Designing a minibinder against a Synechococcus biotin/lipoyl-containing protein

The target, a biotin/lipoyl-containing protein from an unclassified Synechococcus: MATFEIFMPALSSTMTEGKIVEWLKQPGDRVERGESVLVVESDKADMDVESFEAGFLGAVLLPAGGTAPVGETIGLVVQTQAEVLELQAKGPTSAPPATPAPIATPTPAPVATPAPVSSNRVVASPRARKLAQQLGVKLEGLMGSGPHGRLVAADVEKAAG

The starting binder, a helical design of 90 residues: SLPEMAEMFMREMREEAEKSLRKMRAAKSIREKRRIKREFMKSAGDDFAEETASYSDGEQQEFARLIKAGMMRIQLAMNEILLEAILAAQ

The predicted pose of the binder on its target:
């Protein structure tokens, strides 16, 4: 589970930078996929920016009123409240070294390796899995046409059809 | 490899995006166009999470980096439909 970046979107093909009108979330707020997290100004209109990732708003790197080039990171989405608190303790402008004085922290226990679960290795695109559910088609036994035998939506449609 | 997986992910995502773009163009209100965009973004995020569920944190970040430009182009296409509708309503 990685930290994900919120990027300044392009609102038109001629836009090279955008201005943040307001953030609709604060650090620590839960963010769901597809949820509006901020409003960006284009030429004559304000537009919502939806989050691609779920989690918690961990940091606002560009506050409301700020401008940034299209594609620049303007915020961070993290996966736990603990990560939010870590970012808040360092401050929003703090991009300094993560370990200013590393205490020799032995890796306490290796993360309990989730069993390497090759049985959930029916390699199917998310679209293929959703389509299979909608059509009532089993993924087991289907021939995938994608890389490494990956099932794609077209493969599922053929099986249904 | 991650680049091959990202390419396939984006190929399918572009196909789904084209369906959503057609719905957005046909929708009669700005509110409905926004709803379609939000639903696409949610679905895309769900697909990303499902695709990368077994990836390490580093692999998830690299996969996100690999699909960034393509996802931004899809979002641009959707944003242009919305901007056009907003300007027409002024």

Binder helices 2 and 3 lie across a target face that includes Phe4, Phe7, Met47 and Glu50 on strands, and Met1 to Thr3, Ala10 to Ser13, Arg33, Lys44, Phe52 and Gly71 in loops. Helices 1 and 2 also meet a second, basic patch around target Pro126, Arg127, Lys130 and Arg150.

All structures and changes in binding described here are computed, and none has been checked by experiment. Mutations are always in the binder, and each mutant is built from and compared with the reference, the best design so far.

Mutant 1. In your view, is Glu16Trp + Asp47Trp a gain or a loss for binding? Result: neither, by prediction, so the reference stays. Glu16 in helix 1 had a salt bridge to target Arg127, and Asp47 in helix 2 to Arg127 and Lys130. Trp16 finds no lasting partner, while Trp47 rests against target Arg150. The binder shifts and its Glu12 pairs with target Arg121, so the old bridges may be replaceable.

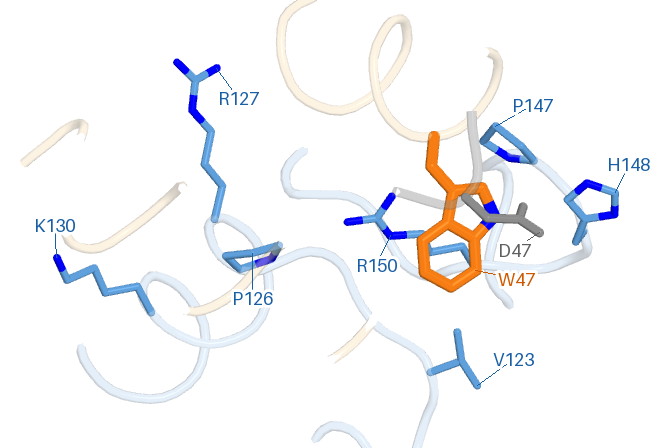
Asp47Trp near target Pro126, Arg127, Lys130 and Arg150, with the old side chain gray, the new one orange and target residues blue. Throughout, dashed lines are the polar contacts of just the one model drawn; only those that persist from model to model count as bonds in the text.

Mutant 2. Is Phe9Gln + Lys42Gln + Phe48Ile + Leu76Arg enhancing, neutral or detrimental for affinity? Result: strongly detrimental in the model. In helix 2, Ile48 keeps target Phe52 but loses Phe4 and Glu53. In helix 3, Arg76 keeps target Ala10 and Ser12 but loses Ser13. Position 9 stays off the target, position 42 still meets target Arg33, and the binder shifts. Poorer hydrophobic packing is a plausible cause, though no mutation is isolated.

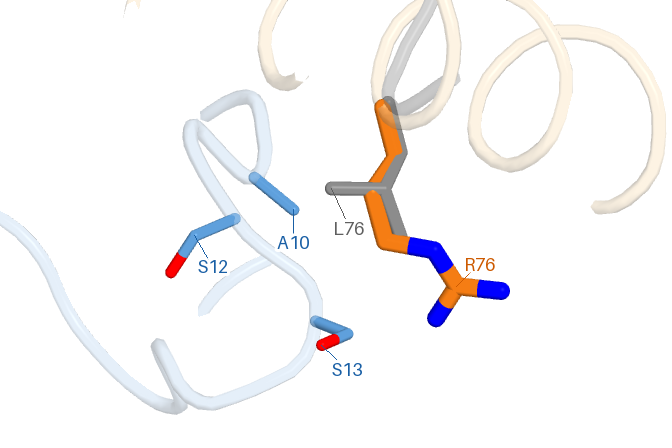
Leu76Arg beside target Ala10, Ser12 and Ser13, with the old binder laid onto the new pose.

Mutant 3. Is Glu16Pro + Gln61Glu a poorer binder than the reference? Result: no, it is predicted to be better and becomes the reference. Pro16 gives up the salt bridge but still lies against target Arg127. Glu61 in helix 3, like the glutamine, touches target Ala2 and hydrogen-bonds to the Thr3 backbone. These contacts do not clearly explain the gain.

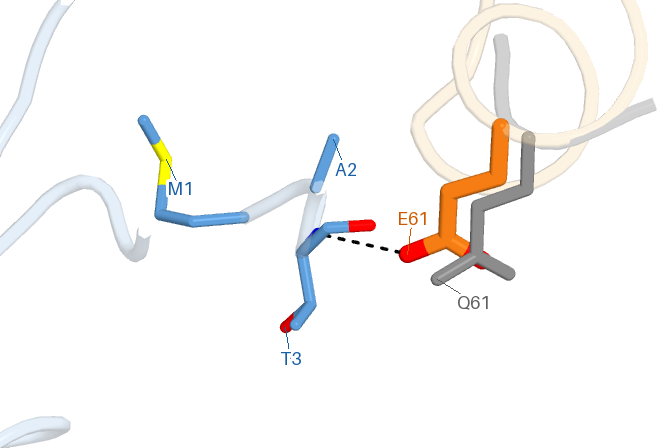
Gln61Glu beside target Met1, Ala2 and Thr3.

Mutant 4. Does Leu87Ser + Gln90Lys bind more tightly than the reference? Result: no, predicted binding is weaker. Leu87, near the end of helix 3, lay against target Lys44, which the small serine hardly reaches. The terminal Lys90 gains a hydrogen bond to that residue's backbone, but this may not repay the lost packing.

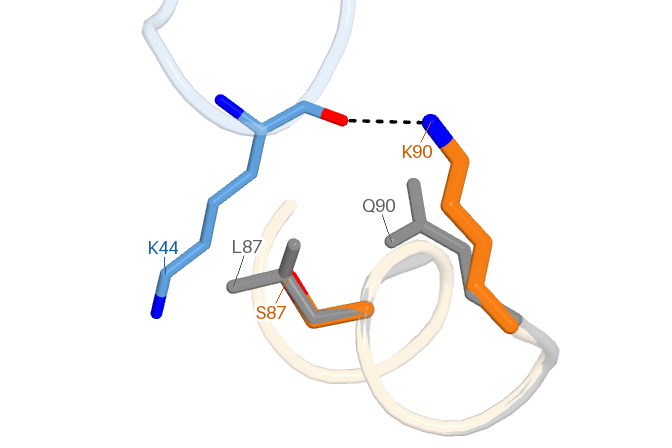
Leu87Ser + Gln90Lys around target Lys44, with the old binder laid onto the new pose.

Mutant 5. Would adopting Pro16Glu + Asp57Glu + Gln60Arg + Leu76Ala improve the design? Result: no, the model shows a large setback. Glu16 restores the bridge to target Arg127, but helix 3 loosens at separate points. Glu57 loses aspartate's hydrogen bond to the target Met1 backbone, Arg60 leaves target Ala2 and Phe4, and Ala76 only grazes the loop that leucine covered. Those losses probably outweigh the bridge.

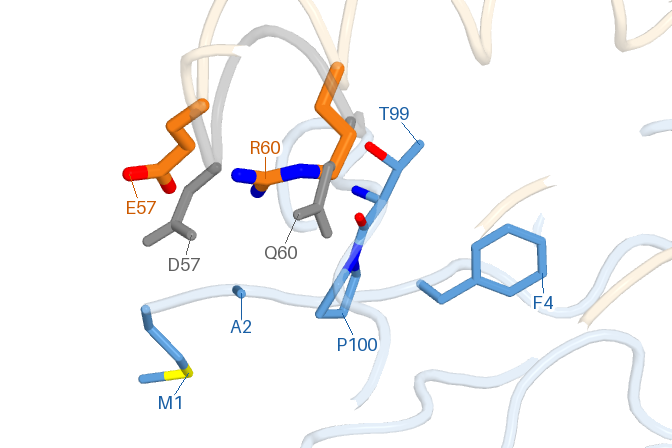
Asp57Glu + Gln60Arg near target Met1, Ala2 and Phe4.

Mutant 6. Would you call Arg34Glu + Phe48Leu + Met72Gln + Glu80Gln a gain or a loss? Result: a predicted loss. Arg34 in helix 2 only brushed target Asp46, so little contact is lost there. Leu48, however, leaves target Phe4 and Phe52. In helix 3, Gln72 loosens methionine's contact with target Gly71, and Gln80 drops glutamate's hydrogen bonding to target Ser13. Any of these could contribute.

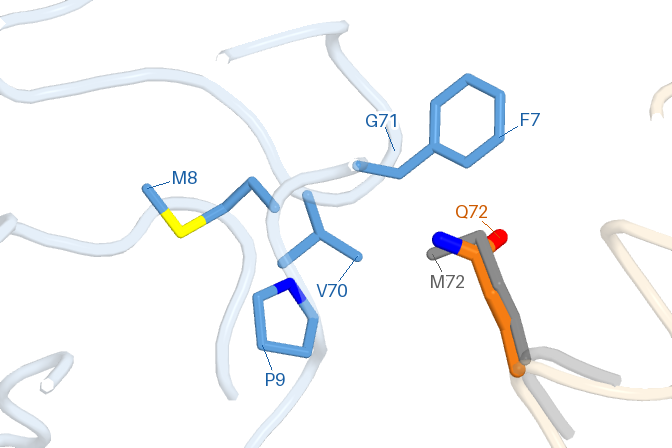
Met72Gln near target Phe7, Met8 and Gly71.

Mutant 7. How would you classify Ala49Phe: enhancing, neutral or detrimental? Result: detrimental to computed affinity. Ala49 in helix 2 hardly reached target Arg33, whereas the ring contacts Phe4, Arg33 and Glu53. Meanwhile, binder Lys68 stops packing against target Gly71. The added bulk may disturb the fit elsewhere, so more contact need not mean a better design.

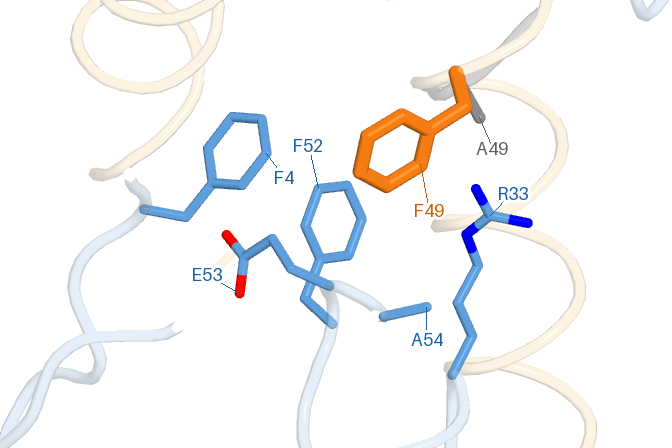
Ala49Phe among target Phe4, Arg33, Phe52 and Glu53.

Mutant 8. Does Asp47Asn + Tyr55Leu + Met78Leu + Glu84Lys make a poorer binder? Result: no, a better one by prediction, and it is the new reference. Neutral Asn47 gives up contact with target Pro126 and the bridge to Lys130, and helix 1 loses contacts with the same patch. Positions 55, 78 and 84 have no lasting target contact before or after, while binder Glu80 gains packing on target Ser12. The source of the gain is unclear, but the basic patch looks dispensable.

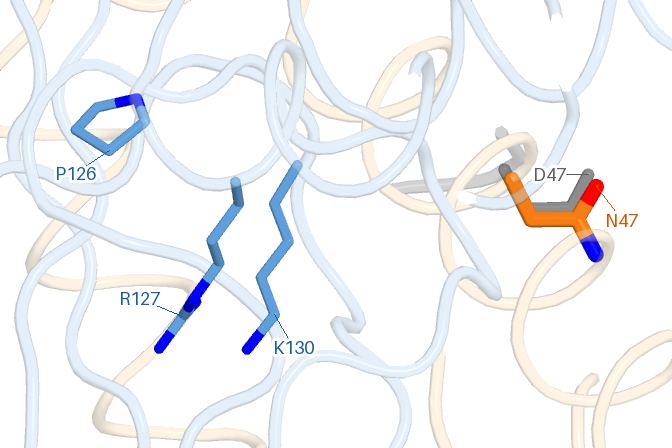
Asp47Asn near target Pro126, Arg127 and Lys130.

Mutant 9. Does Glu80Arg tighten binding? Result: no, it is expected to weaken it. Glu80 lay against target Ser12 and hydrogen-bonded to Ser13 through both backbone and side chain. Arginine keeps only the side-chain bond. A carboxylate can accept a hydrogen bond from a backbone NH and arginine's side chain cannot, which likely explains the preference.

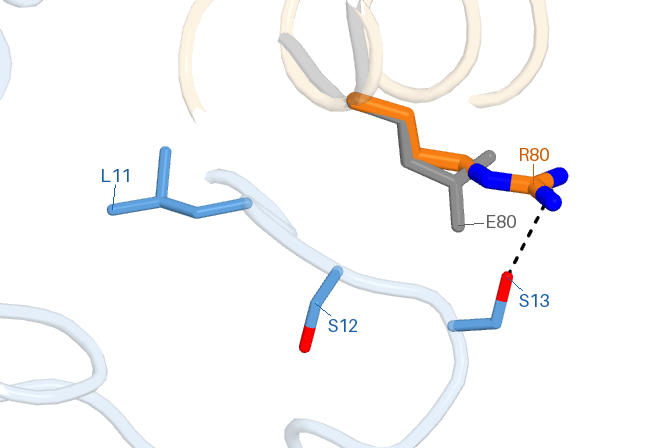
Glu80Arg beside target Leu11, Ser12 and Ser13, with the old binder laid onto the new pose.

Mutant 10. Would switching to Met5Pro be an improvement? Result: yes, a predicted improvement, and it becomes the reference. Neither residue, early in helix 1, holds a lasting contact with the target. Far away, binder Ile86 now rests on target Met47. The effect appears indirect, and the contacts do not reveal how it arises.

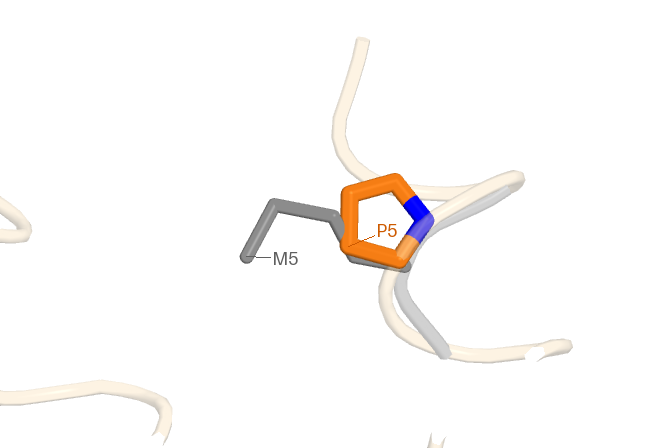
Met5Pro, with no target residue close enough to be drawn.

Mutant 11. Do you expect a gain or a loss from Asp46Glu + Ala49Asp + Ile67Lys + Lys68Arg? Result: a large predicted loss. The salt bridge to target Arg33 passes from position 46 to Asp49. In helix 3, Lys67 still touches target Phe52 and pairs with Glu53, but brings positive charge near Arg33. Arg68 keeps most of lysine's contacts. The binder shifts and its Phe48 leaves target Phe4 and Phe52, suggesting that new charge pairs cannot replace this nonpolar contact.

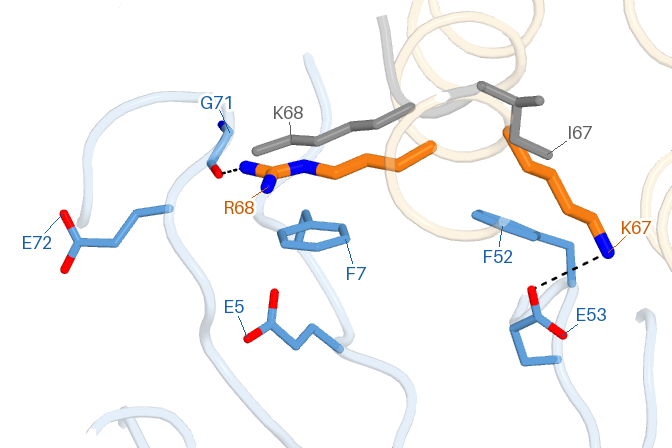
Ile67Lys + Lys68Arg near target Phe7, Phe52, Glu53 and Gly71.

Mutant 12. Is the effect of Asp57Phe + Glu61Leu enhancing, neutral or detrimental? Result: detrimental, according to the prediction. Phe57 keeps target Ala2 but loses Met1, and Leu61 trades target Ala2 and Thr3 for Phe4. Neither side chain can hydrogen-bond to the target backbone as the acids did. Binder Gln60 also leaves Ala2, so a looser hold on the target's N-terminus may be responsible.

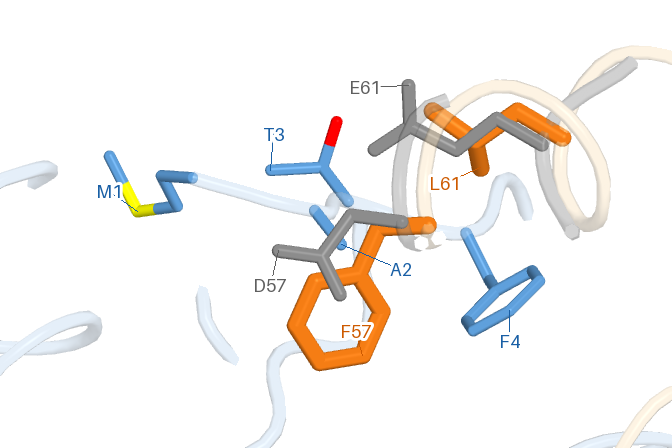
Asp57Phe + Glu61Leu beside target Met1, Ala2, Thr3 and Phe4.

Mutant 13. Is Asp46Trp + Phe48Trp a poorer binder than the reference? Result: yes, far poorer in the model. Trp46 cannot form the bridge to target Arg33. Trp48 keeps target Phe4 and hydrogen-bonds to Glu53, but loses Phe52. The binder shifts, and its Asp57 releases target Met1. The larger rings may not fit here, though their effects cannot be separated.

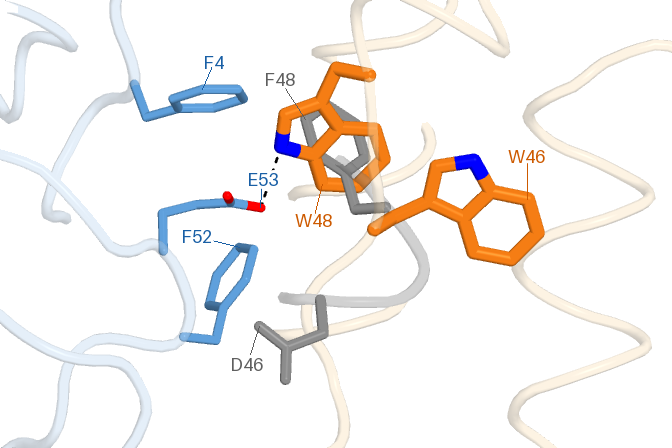
Asp46Trp + Phe48Trp near target Phe4, Phe52 and Glu53, with the old binder laid onto the new pose.

Mutant 14. Does Glu61Met bind more tightly? Result: no, predicted binding is essentially unchanged, and the reference stays. Methionine still lies against target Ala2 and Thr3 but makes no backbone hydrogen bond. That bond therefore seems optional, which points to position 57, or to leucine's different fit, as the trouble in mutant 12.

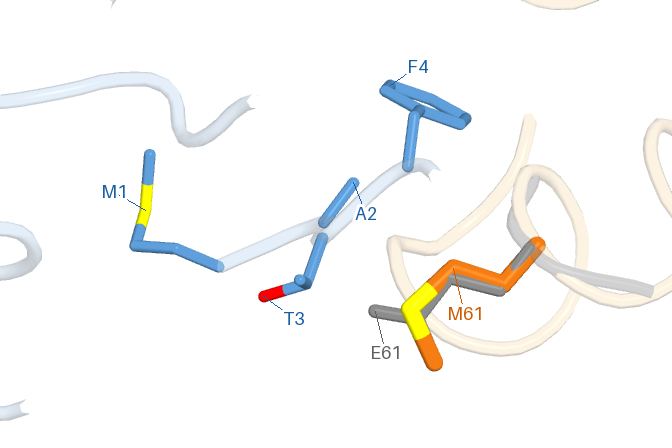
Glu61Met beside target Met1, Ala2, Thr3 and Phe4.

Mutant 15. Would Asp46Pro + Met71Ile + Leu82Val + Gln90Glu improve on the reference? Result: no, it is a large predicted setback. Pro46 replaces the bridge to target Arg33 with a backbone hydrogen bond, and Glu90 loses the bond that Gln90 by now makes to the target Lys44 backbone. In helix 3, Ile71 adds target Phe7 to Phe52, and Val82 keeps target Met47. The binder shifts, taking its Ala44 and Phe48 off Phe52. Proline may distort helix 2, but this is not tested alone.

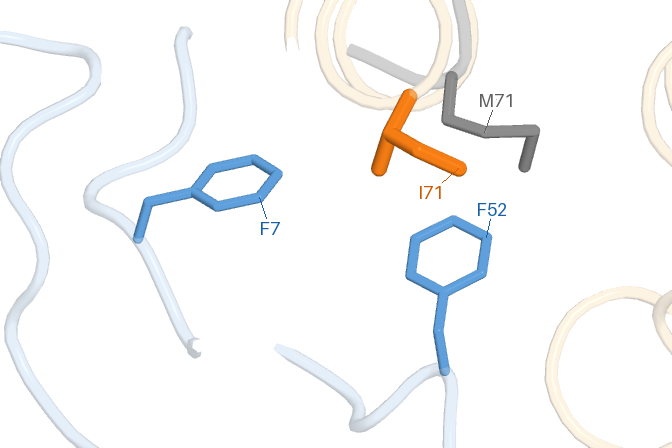
Met71Ile beside target Phe7 and Phe52.

The best design is mutant 10, which carries Met5Pro + Glu16Pro + Asp47Asn + Tyr55Leu + Gln61Glu + Met78Leu + Glu84Lys. It is predicted to bind far better than the start, with a confidently modelled interface that no longer uses the basic patch.

Its sequence: SLPEPAEMFMREMREPAEKSLRKMRAAKSIREKRRIKREFMKSAGDNFAEETASLSDGEQEEFARLIKAGMMRIQLALNEILLKAILAAQ

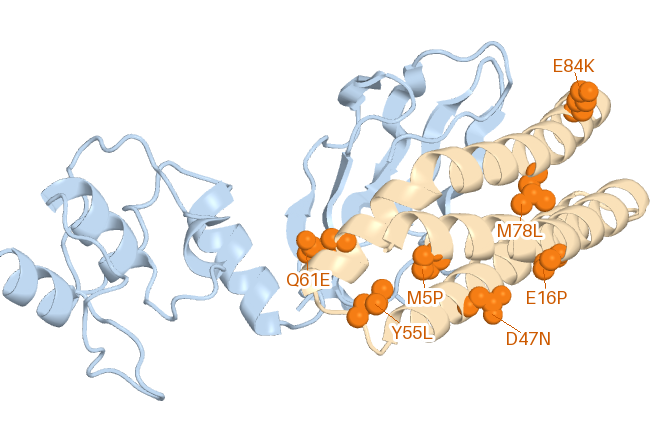
The final complex, with the target pale blue, the binder pale orange and side chains that differ from the start as orange spheres.

What does this target want? The predictions favor nonpolar cover for target Phe4 and Phe52, supplied by binder Met41, Ala44, Phe48, Ala64, Ile67 and Met71. Further along, binder Leu76 lies on the target's Ala10 to Ser13 loop, and Leu82, Leu83 and Ile86 cover target Met47. Around these, the predictions favor well-placed acids on the binder: Asp46 for target Arg33, Asp57 for the Met1 backbone and Glu80 for Ser13. Binder Lys37 pairs with target Glu50, while Lys68 and Asn79 bond to the target backbone. Position 61 accepts glutamate or methionine.

The clearest things to avoid are phenylalanine at binder position 49 and arginine at 80, each tested alone. Replacing Asp46, Phe48, Asp57 or Leu76 also looks risky, although that evidence comes from combined mutations. Salt bridges to target Arg127 and Lys130 do not appear worth preserving.